A tyrosine on one of the strands of bS16, a small ribosomal subunit protein from Endomicrobium trichonymphae, lay in the middle of the site, with prolines, arginines and a helix around it. The binder was a 93-residue helical minibinder. All structures and effects described here came from computation, with designs judged on their modelled interfaces and not by experiment.

Target sequence: MAVRLRLQRRGKPKRPYYRVVAIDQRAKRDGEPIEILGQYDPIAEDNKFKVNIERINYWLGIGAKASETVAALIKKNQTVEIKQ

Starting binder: HEDEDEDEDEEEDAALISMILEEIAKADNREAAMRAVQRLARRARQAKNPKVQEIIEIAILMIRDAVEDGDFELMREDAQFWREQFNRLRRAQ

Structure prediction before any mutation:
Amino acid sequence: MAVRLRLQRRGKPKRPYYRVVAIDQRAKRDGEPIEILGQYDPIAEDNKFKVNIERINYWLGIGAKASETVAALIKKNQTVEIKQ
Amino acid sequence: HEDEDEDEDEEEDAALISMILEEIAKADNREAAMRAVQRLARRARQAKNPKVQEIIEIAILMIRDAVEDGDFELMREDAQFWREQFNRLRRAQ
């Protein structure tokens, strides 16, 4: 099984947001995620990227591949505290 | 209102970025989509507003992810979404 960490579009047409998910690479773009890792709200004034870094690192450590978008968001927000 | 002065013309960059995103939404082949993405990337590097630069970089990555998956429907949806986000950001909403 190949797992990807990617954004999944959610919300209403007037209030869209994205979930950060671990998902089977073969799943449909809006398919059932294996785990919801957080969310990304690009229009929020603060806390645009709220994720569980510990779970992200777990998935990456066992071979999951982040999409370029998720990888960039993690890098830009490395000041987010890593929870234990 | 000081916010209304900020809303006059954030820059023609925002208008050009929106036009490029619409071109991506209309692209019907990978090569056309990637050429427009490269134009968008150049505009991002030239943008004066750091918020605009950051948002465009994220939009580019999401669109490239969709193109790599061969999902042109998702590519178009992402391009339209980011175009709408620029419009909402310019209205301070």
């Amino acid at each position: 099984m190949a797992v990807r960490l990617r954004l999944q579009r959610r919300g209403k047409p007037k209030r869209p947001y994205y979930r950060v998910v671990a998902i089977d690479q073969r799943a449909k773009r809006d398919g059932e995620p294996i785990e919801i890792l957080g969310q990304y709200d690009p229009i929020a004034e603060d806390n645009k990227f709220k994720v569980n870094i510990e779970r992200i690192n777990y998935w990456l450590g066992i071979g999951a591949k982040a999409s370029e978008t998720v990888a960039a968001l993690i890098k830009k927000n490395q000041t987010v505290e890593i929870k234990q | 209102h000081e916010d209304e002065d900020e809303d006059e013309d954030e820059e023609e960059d925002a208008a050009l970025i929106s036009m490029i995103l619409e071109e991506i939404a209309k692209a019907d082949n990978r090569e056309a989509a990637m050429r427009a993405v490269q134009r968008l990337a150049r505009r991002a590097r030239q943008a004066k507003n750091p918020k605009v630069q950051e948002i465009i970089e994220i939009a580019i990555l999401m669109i490239r992810d969709a193109v790599e998956d061969g999902d042109f429907e998702l590519m178009r949806e992402d391009a339209q979404f980011w175009r709408e986000q620029f419009n909402r950001l310019r209205r301070a909403q």

The binder met the target with its third and fourth helices. Helix 3 ran along the target helix from Glu68 to Lys76, while helix 4 faced the target's Arg9, Pro16, Tyr18, Arg29 and Pro42. Each design was compared with the incumbent, the best one up to that point. Every mutation named is in the binder.

The first design paired I58V with E77D. In helix 3, Ile58 had rested against the target's Leu73 and Lys76, and in helix 4, Glu77 had formed a salt bridge with its Arg9. The design ranked worse, and no reliable pose emerged. Both mutations removed a carbon, so either side chain may have fallen short of its partner.

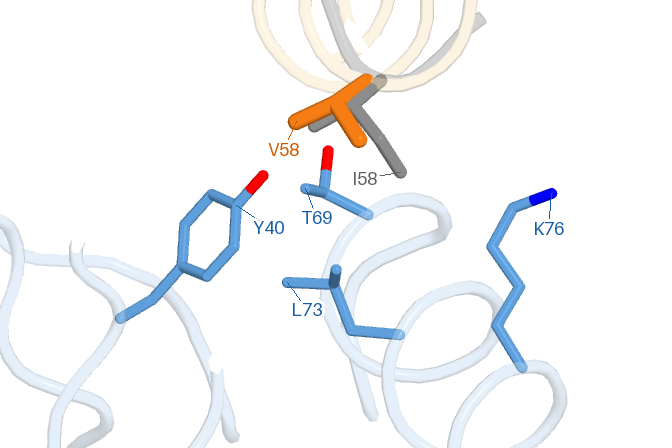
I58V laid onto the earlier pose near Tyr40, Thr69, Leu73 and Lys76, with the old side chain gray, the new one orange and target residues blue. These views use one predicted model apiece and draw its polar contacts as dashes; the discussion ignores those that don't recur across predictions.

D65E and F81R were tried together. Asp65 in helix 3 had hydrogen-bonded to the target's Ser67 and Thr69, close to the like charge of Glu68, while Phe81 in helix 4 had covered its Pro16 and Pro42. Predicted affinity fell, and the binder could not be placed with confidence. A longer acid might have overshot the hydroxyls, and arginine would have brought charge to a nonpolar patch near the target's Arg9.

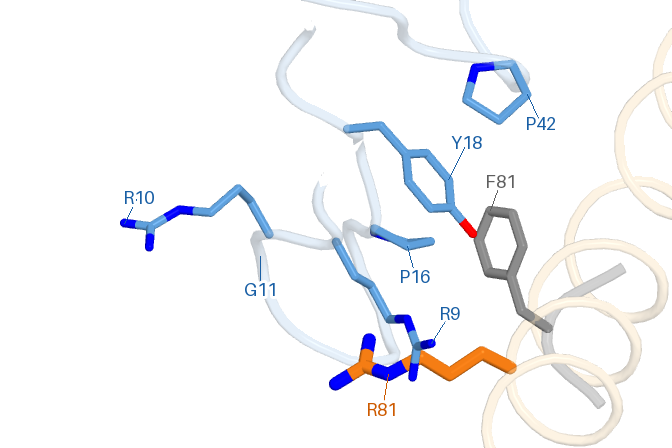
F81R with the target's Arg9, Pro16, Tyr18 and Pro42.

F81V then altered the same proline-facing ring on its own. This design scored below the incumbent, again with an uncertain pose. In the starting interface, valine probably could not replace the surface that phenylalanine had buried.

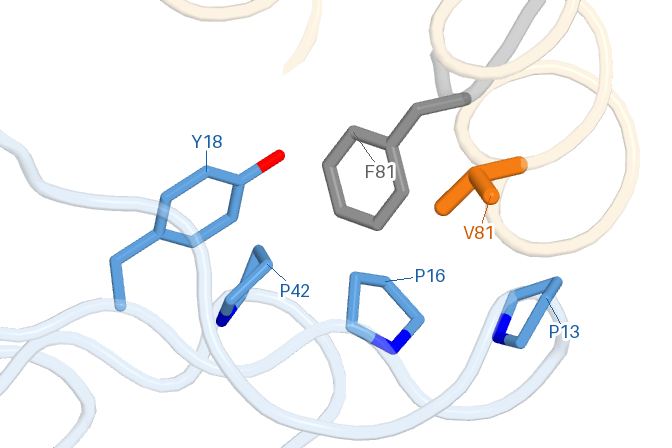
F81V beside the target's Pro13, Pro16, Tyr18 and Pro42.

Another design combined I58F, D78E and F81V. Ile58 had touched the target's Leu73 and Lys76, Asp78 in helix 4 had hydrogen-bonded to its Tyr18, and Phe81 had lain over the prolines. It ranked far better, and all three mutations were carried forward. Phe58 occupied a different spot from the isoleucine, among the target's Leu7, Tyr18, Tyr40, Pro42 and Thr69. Glu78 kept the bond to Tyr18, leaned against its ring and reached Arg9 for a salt bridge, while Val81 met Arg9 and Pro16. The binder's Trp82 also gained a hydrogen bond and close contact with Tyr18, and its Lys51 paired with the target's Glu45.

Since F81V alone had been unfavorable, the gain presumably depended on one or both of its companions. One reading is that Phe58 took over the burial of Pro42, making a large residue at position 81 unnecessary.

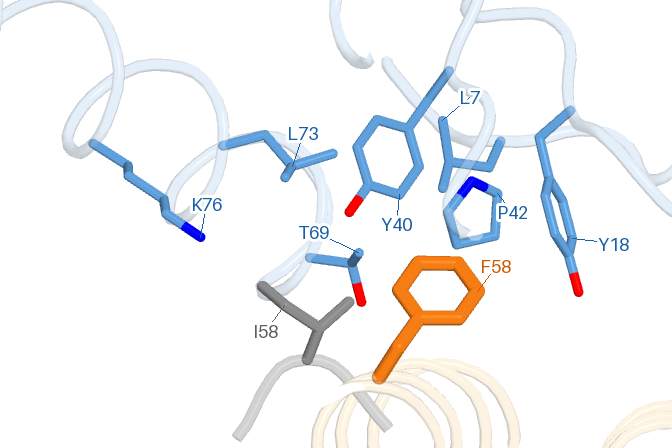
I58F among the target's Leu7, Tyr18, Tyr40, Pro42, Thr69, Leu73 and Lys76.

D69W and W82R were applied to this new incumbent. The binder's Asp69, in helix 3, had paired with the target's Arg4. Trp82, in helix 4, had contacted Pro16, Tyr18, Pro42 and Ile43 and hydrogen-bonded to the tyrosine. The variant was predicted to bind much more weakly and had no dependable pose. It gave up a salt bridge and put a charge where a broad ring had covered nonpolar surface, and either could explain the drop.

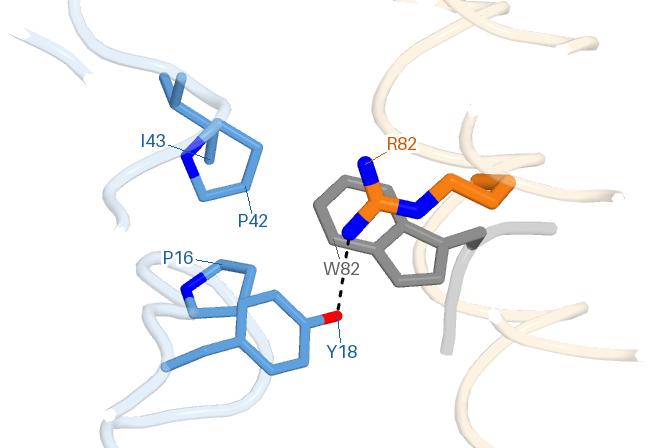
W82R against the target's Pro16, Tyr18, Pro42 and Ile43.

A41G changed an alanine in helix 2 that had no lasting contact with the target. The ranking stayed about level, and the mutation was not kept. Glycine made no steady contact either, consistent with a position outside the interface.

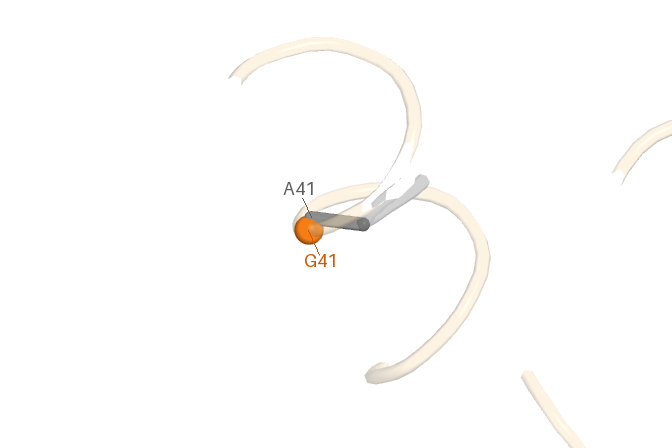
A41G, with no target residue near enough to be drawn.

E77Y and E84L both fell in helix 4. Glu77 by then bridged the target's Arg9 and Arg29, whereas Glu84 only grazed its Pro13. The pair was predicted to impair binding. Tyr77 lay against Arg9 without either salt bridge, and Leu84 found no steady partner. The binder's Lys51 also lost Glu45, and Val81 lost Arg9. Removing an acid from between two arginines seemed the likelier cause, though it was not tested alone.

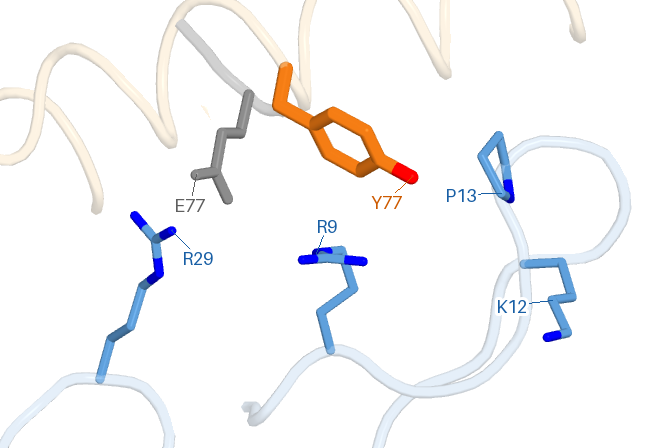
E77Y near the target's Arg9, Lys12, Pro13 and Arg29.

D65V replaced the aspartate that, in the incumbent, hydrogen-bonded to the target's Ser67 and Thr69 and to the backbone of Glu68 and Thr69, despite the nearby charge of Glu68. It scored far below the incumbent, with no trustworthy placement. Those target residues sit at the start of a helix, where exposed backbone NH groups welcome a carboxylate. Valine cannot accept hydrogen bonds, and their loss apparently outweighed any relief from charge repulsion.

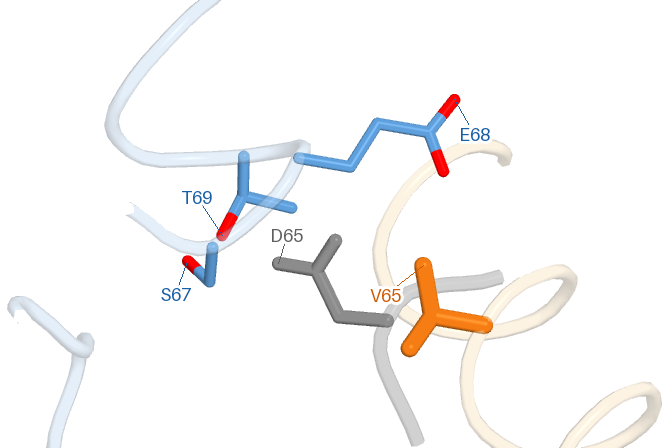
D65V facing the target's Ser67, Glu68 and Thr69.

L61Y enlarged a helix 3 leucine that had rested on the target's Glu68 and Thr69, with a backbone hydrogen bond to the latter. Predicted affinity was essentially unchanged, so leucine stayed. Tyrosine preserved those contacts and extended to Ala72, but the binder's Arg64 lost its salt bridge to Glu68. The gain and loss may have cancelled.

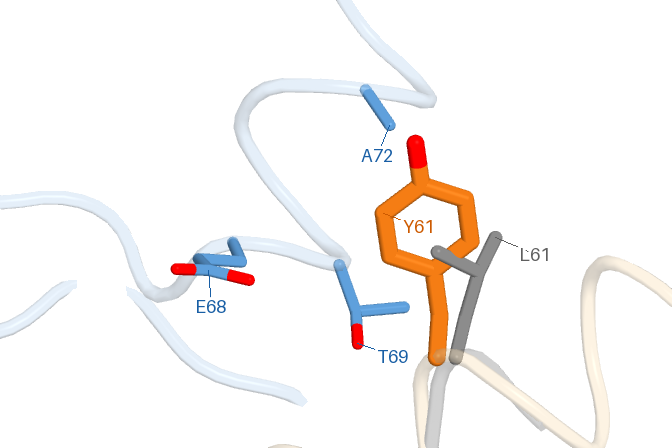
L61Y alongside the target's Glu68, Thr69 and Ala72.

Q85V addressed a helix 4 glutamine that had hydrogen-bonded to the backbone of the target's Lys14 and touched Pro16 and Ile43. It scored about even with the incumbent and was set aside. Valine retained Pro16 and Ile43 and sat against Lys14, nonpolar contact perhaps making up for the missing bond.

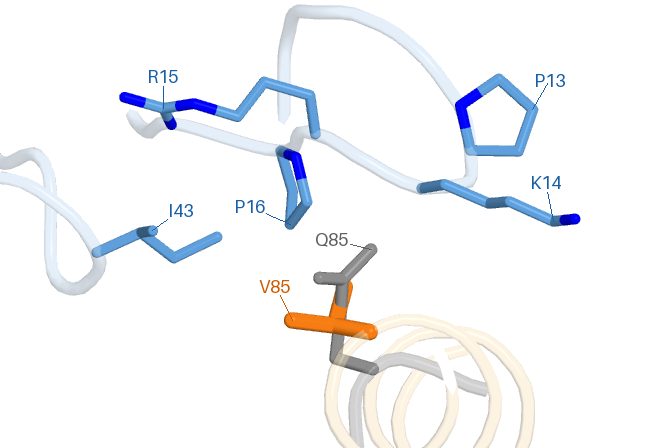
Q85V with the target's Lys14, Pro16 and Ile43.

F58W came with R64L, both in helix 3. Phe58 had filled the pocket beside the target's Tyr18 and Tyr40, and Arg64 had paired with its Glu68. This design ranked far worse and yielded no convincing pose. Tryptophan may have been too large for the pocket. L61Y had lost the Arg64 salt bridge at little apparent cost, which cast more suspicion on F58W without isolating it.

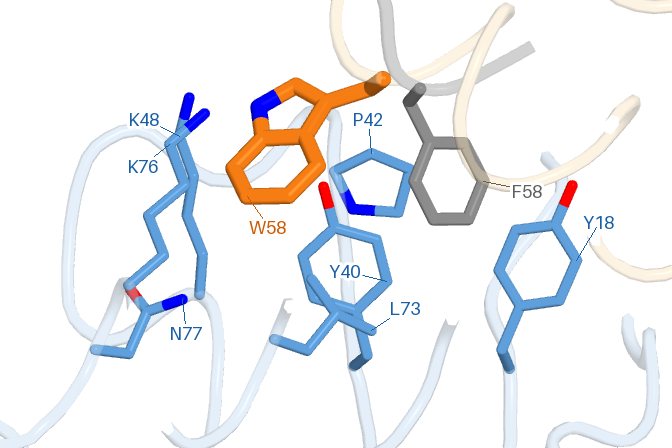
F58W near the target's Tyr18, Tyr40, Pro42, Leu73 and Lys76.

M62V and L74N were made together. Met62 in helix 3 had contacted the target's Leu7, Tyr18 and Thr69, and Leu74 in helix 4 had leaned on its Arg29. Predicted affinity rose, and this became the incumbent. Val62 only brushed the methionine's former partners, while Asn74 stayed against Arg29 and hydrogen-bonded to both it and Arg9. The binder's Glu78 also settled more closely against Arg9. An amide plausibly suited the arginines better than leucine did, and valine may have eased crowding beside Phe58, but their contributions could not be separated.

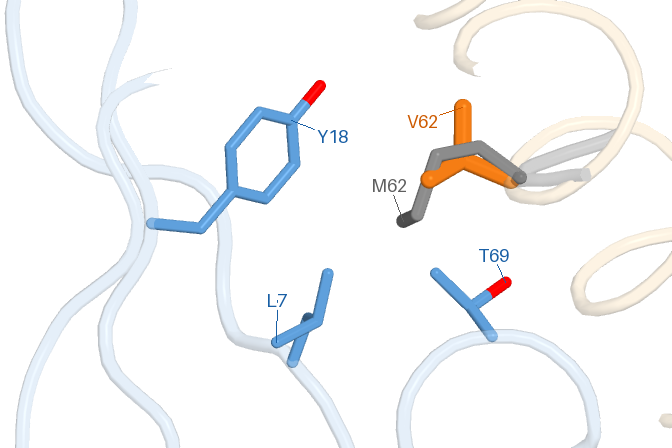
M62V opposite the target's Leu7, Tyr18 and Thr69.

The next design carried F58L and D71H. Phe58 had been nested among the target's Leu7, Tyr18, Tyr40, Pro42 and Thr69, and Asp71, in the loop between helices 3 and 4, had formed a salt bridge with its Arg29. The combination was predicted to impair binding severely. Leu58 reached only Tyr40, and His71 scarcely met Arg29. Asn74 lost its hydrogen bonds to the arginines, and Glu78 its snug fit against Arg9. An underfilled pocket and a weakened polar network probably both contributed.

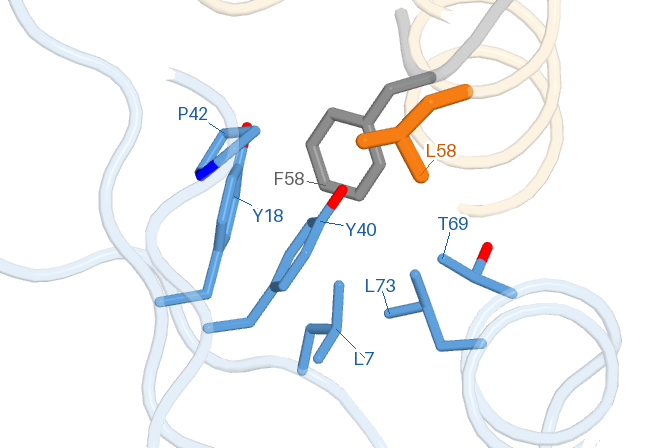
F58L among the target's Leu7, Tyr18, Tyr40, Pro42, Thr69 and Leu73.

M75V changed a helix 4 methionine with no persistent target contact. The design scored above the incumbent and replaced it. Valine made no steady contact either, and Asn74 even lost its hydrogen bond to the target's Arg29, so the contacts did not explain the gain. An effect on the binder's own packing was possible.

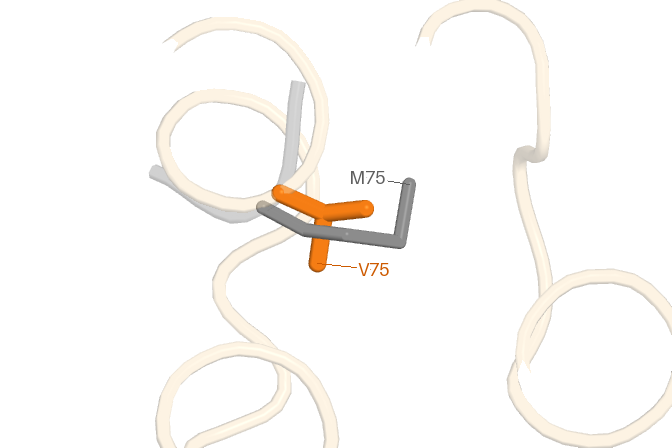
M75V, with no target residue close enough to show.

E6Q and L16E in helix 1 were combined with D28P in a loop. None of the original residues had steadily touched the target. The design ranked worse. The replacements made no lasting contacts either, leaving no explanation at the interface, although a charge in place of leucine or a rigid proline could have disturbed the binder's fold.

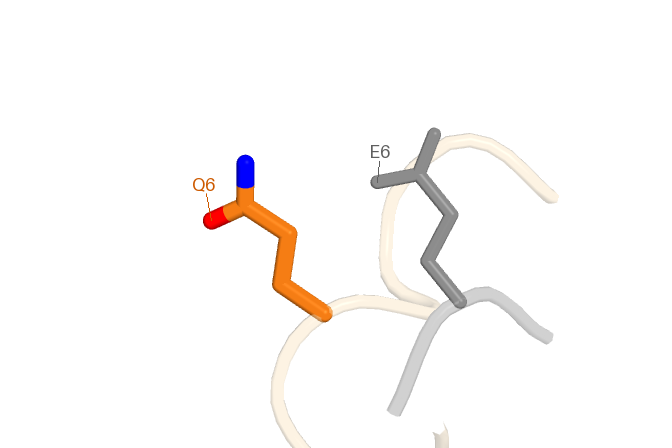
E6Q, too far from the target for any of its residues to be drawn.

Q85V was tried again, now in the incumbent carrying M62V, L74N and M75V, where Gln85 still bonded to the backbone of the target's Lys14 and touched Pro16 and Ile43. This time the design was predicted to bind more weakly. Valine kept Pro16 and Ile43 but, unlike before, missed Lys14. Farther away, the binder's Asp65 lost its bonds to the backbone of Glu68 and Thr69, and Asp69 lost Arg4. With nothing replacing the hold on Lys14, the binder may have shifted, suggesting that tolerance for this mutation depended on the surrounding sequence.

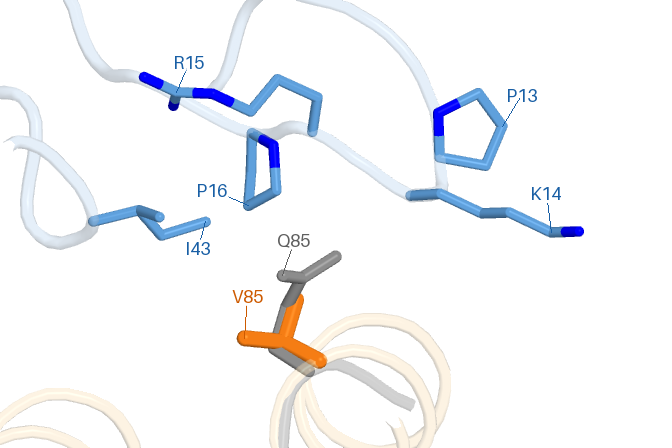
Q85V in the later incumbent, near the target's Lys14, Pro16 and Ile43.

The best design overall carried I58F, M62V, L74N, M75V, D78E and F81V. It ranked far better than the start and had a confidently predicted interface.

Final binder: HEDEDEDEDEEEDAALISMILEEIAKADNREAAMRAVQRLARRARQAKNPKVQEIIEFAILVIRDAVEDGDFENVREEAQVWREQFNRLRRAQ

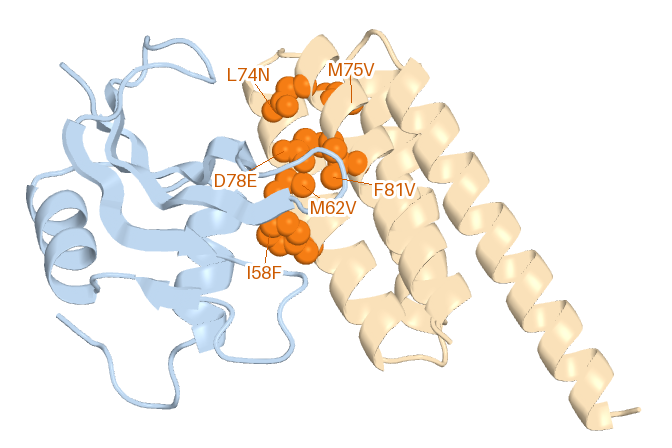
The final complex, with the target pale blue, the binder pale orange and side chains that differ from the start as orange spheres.

For this target, the predictions favored aromatic cover around Tyr18, flanked by well-placed acids. On the binder, that meant phenylalanine at 58 in the pocket formed by Leu7, Tyr18, Tyr40, Pro42 and Thr69, and tryptophan at 82 across the prolines. Valine served at 62 and 81, though only in company with other mutations, and was preferred at 75 for reasons unknown. Position 61 accepted leucine or tyrosine.

Among polar positions, the clearest preference was for aspartate at 65, capping the target helix that begins after Ser67. The target's Arg9 and Arg29 were best met by the binder's Asp71, Asn74, Glu77 and Glu78, the last also bonding to Tyr18. Asp69 opposite Arg4 and Gln85 against the Lys14 backbone completed the arrangement. The predictions argued against resizing Phe58, putting arginine on the proline patch and stripping acids from beside the arginines, although that evidence came from combined mutations. They also cautioned against treating positions away from the interface as free to change.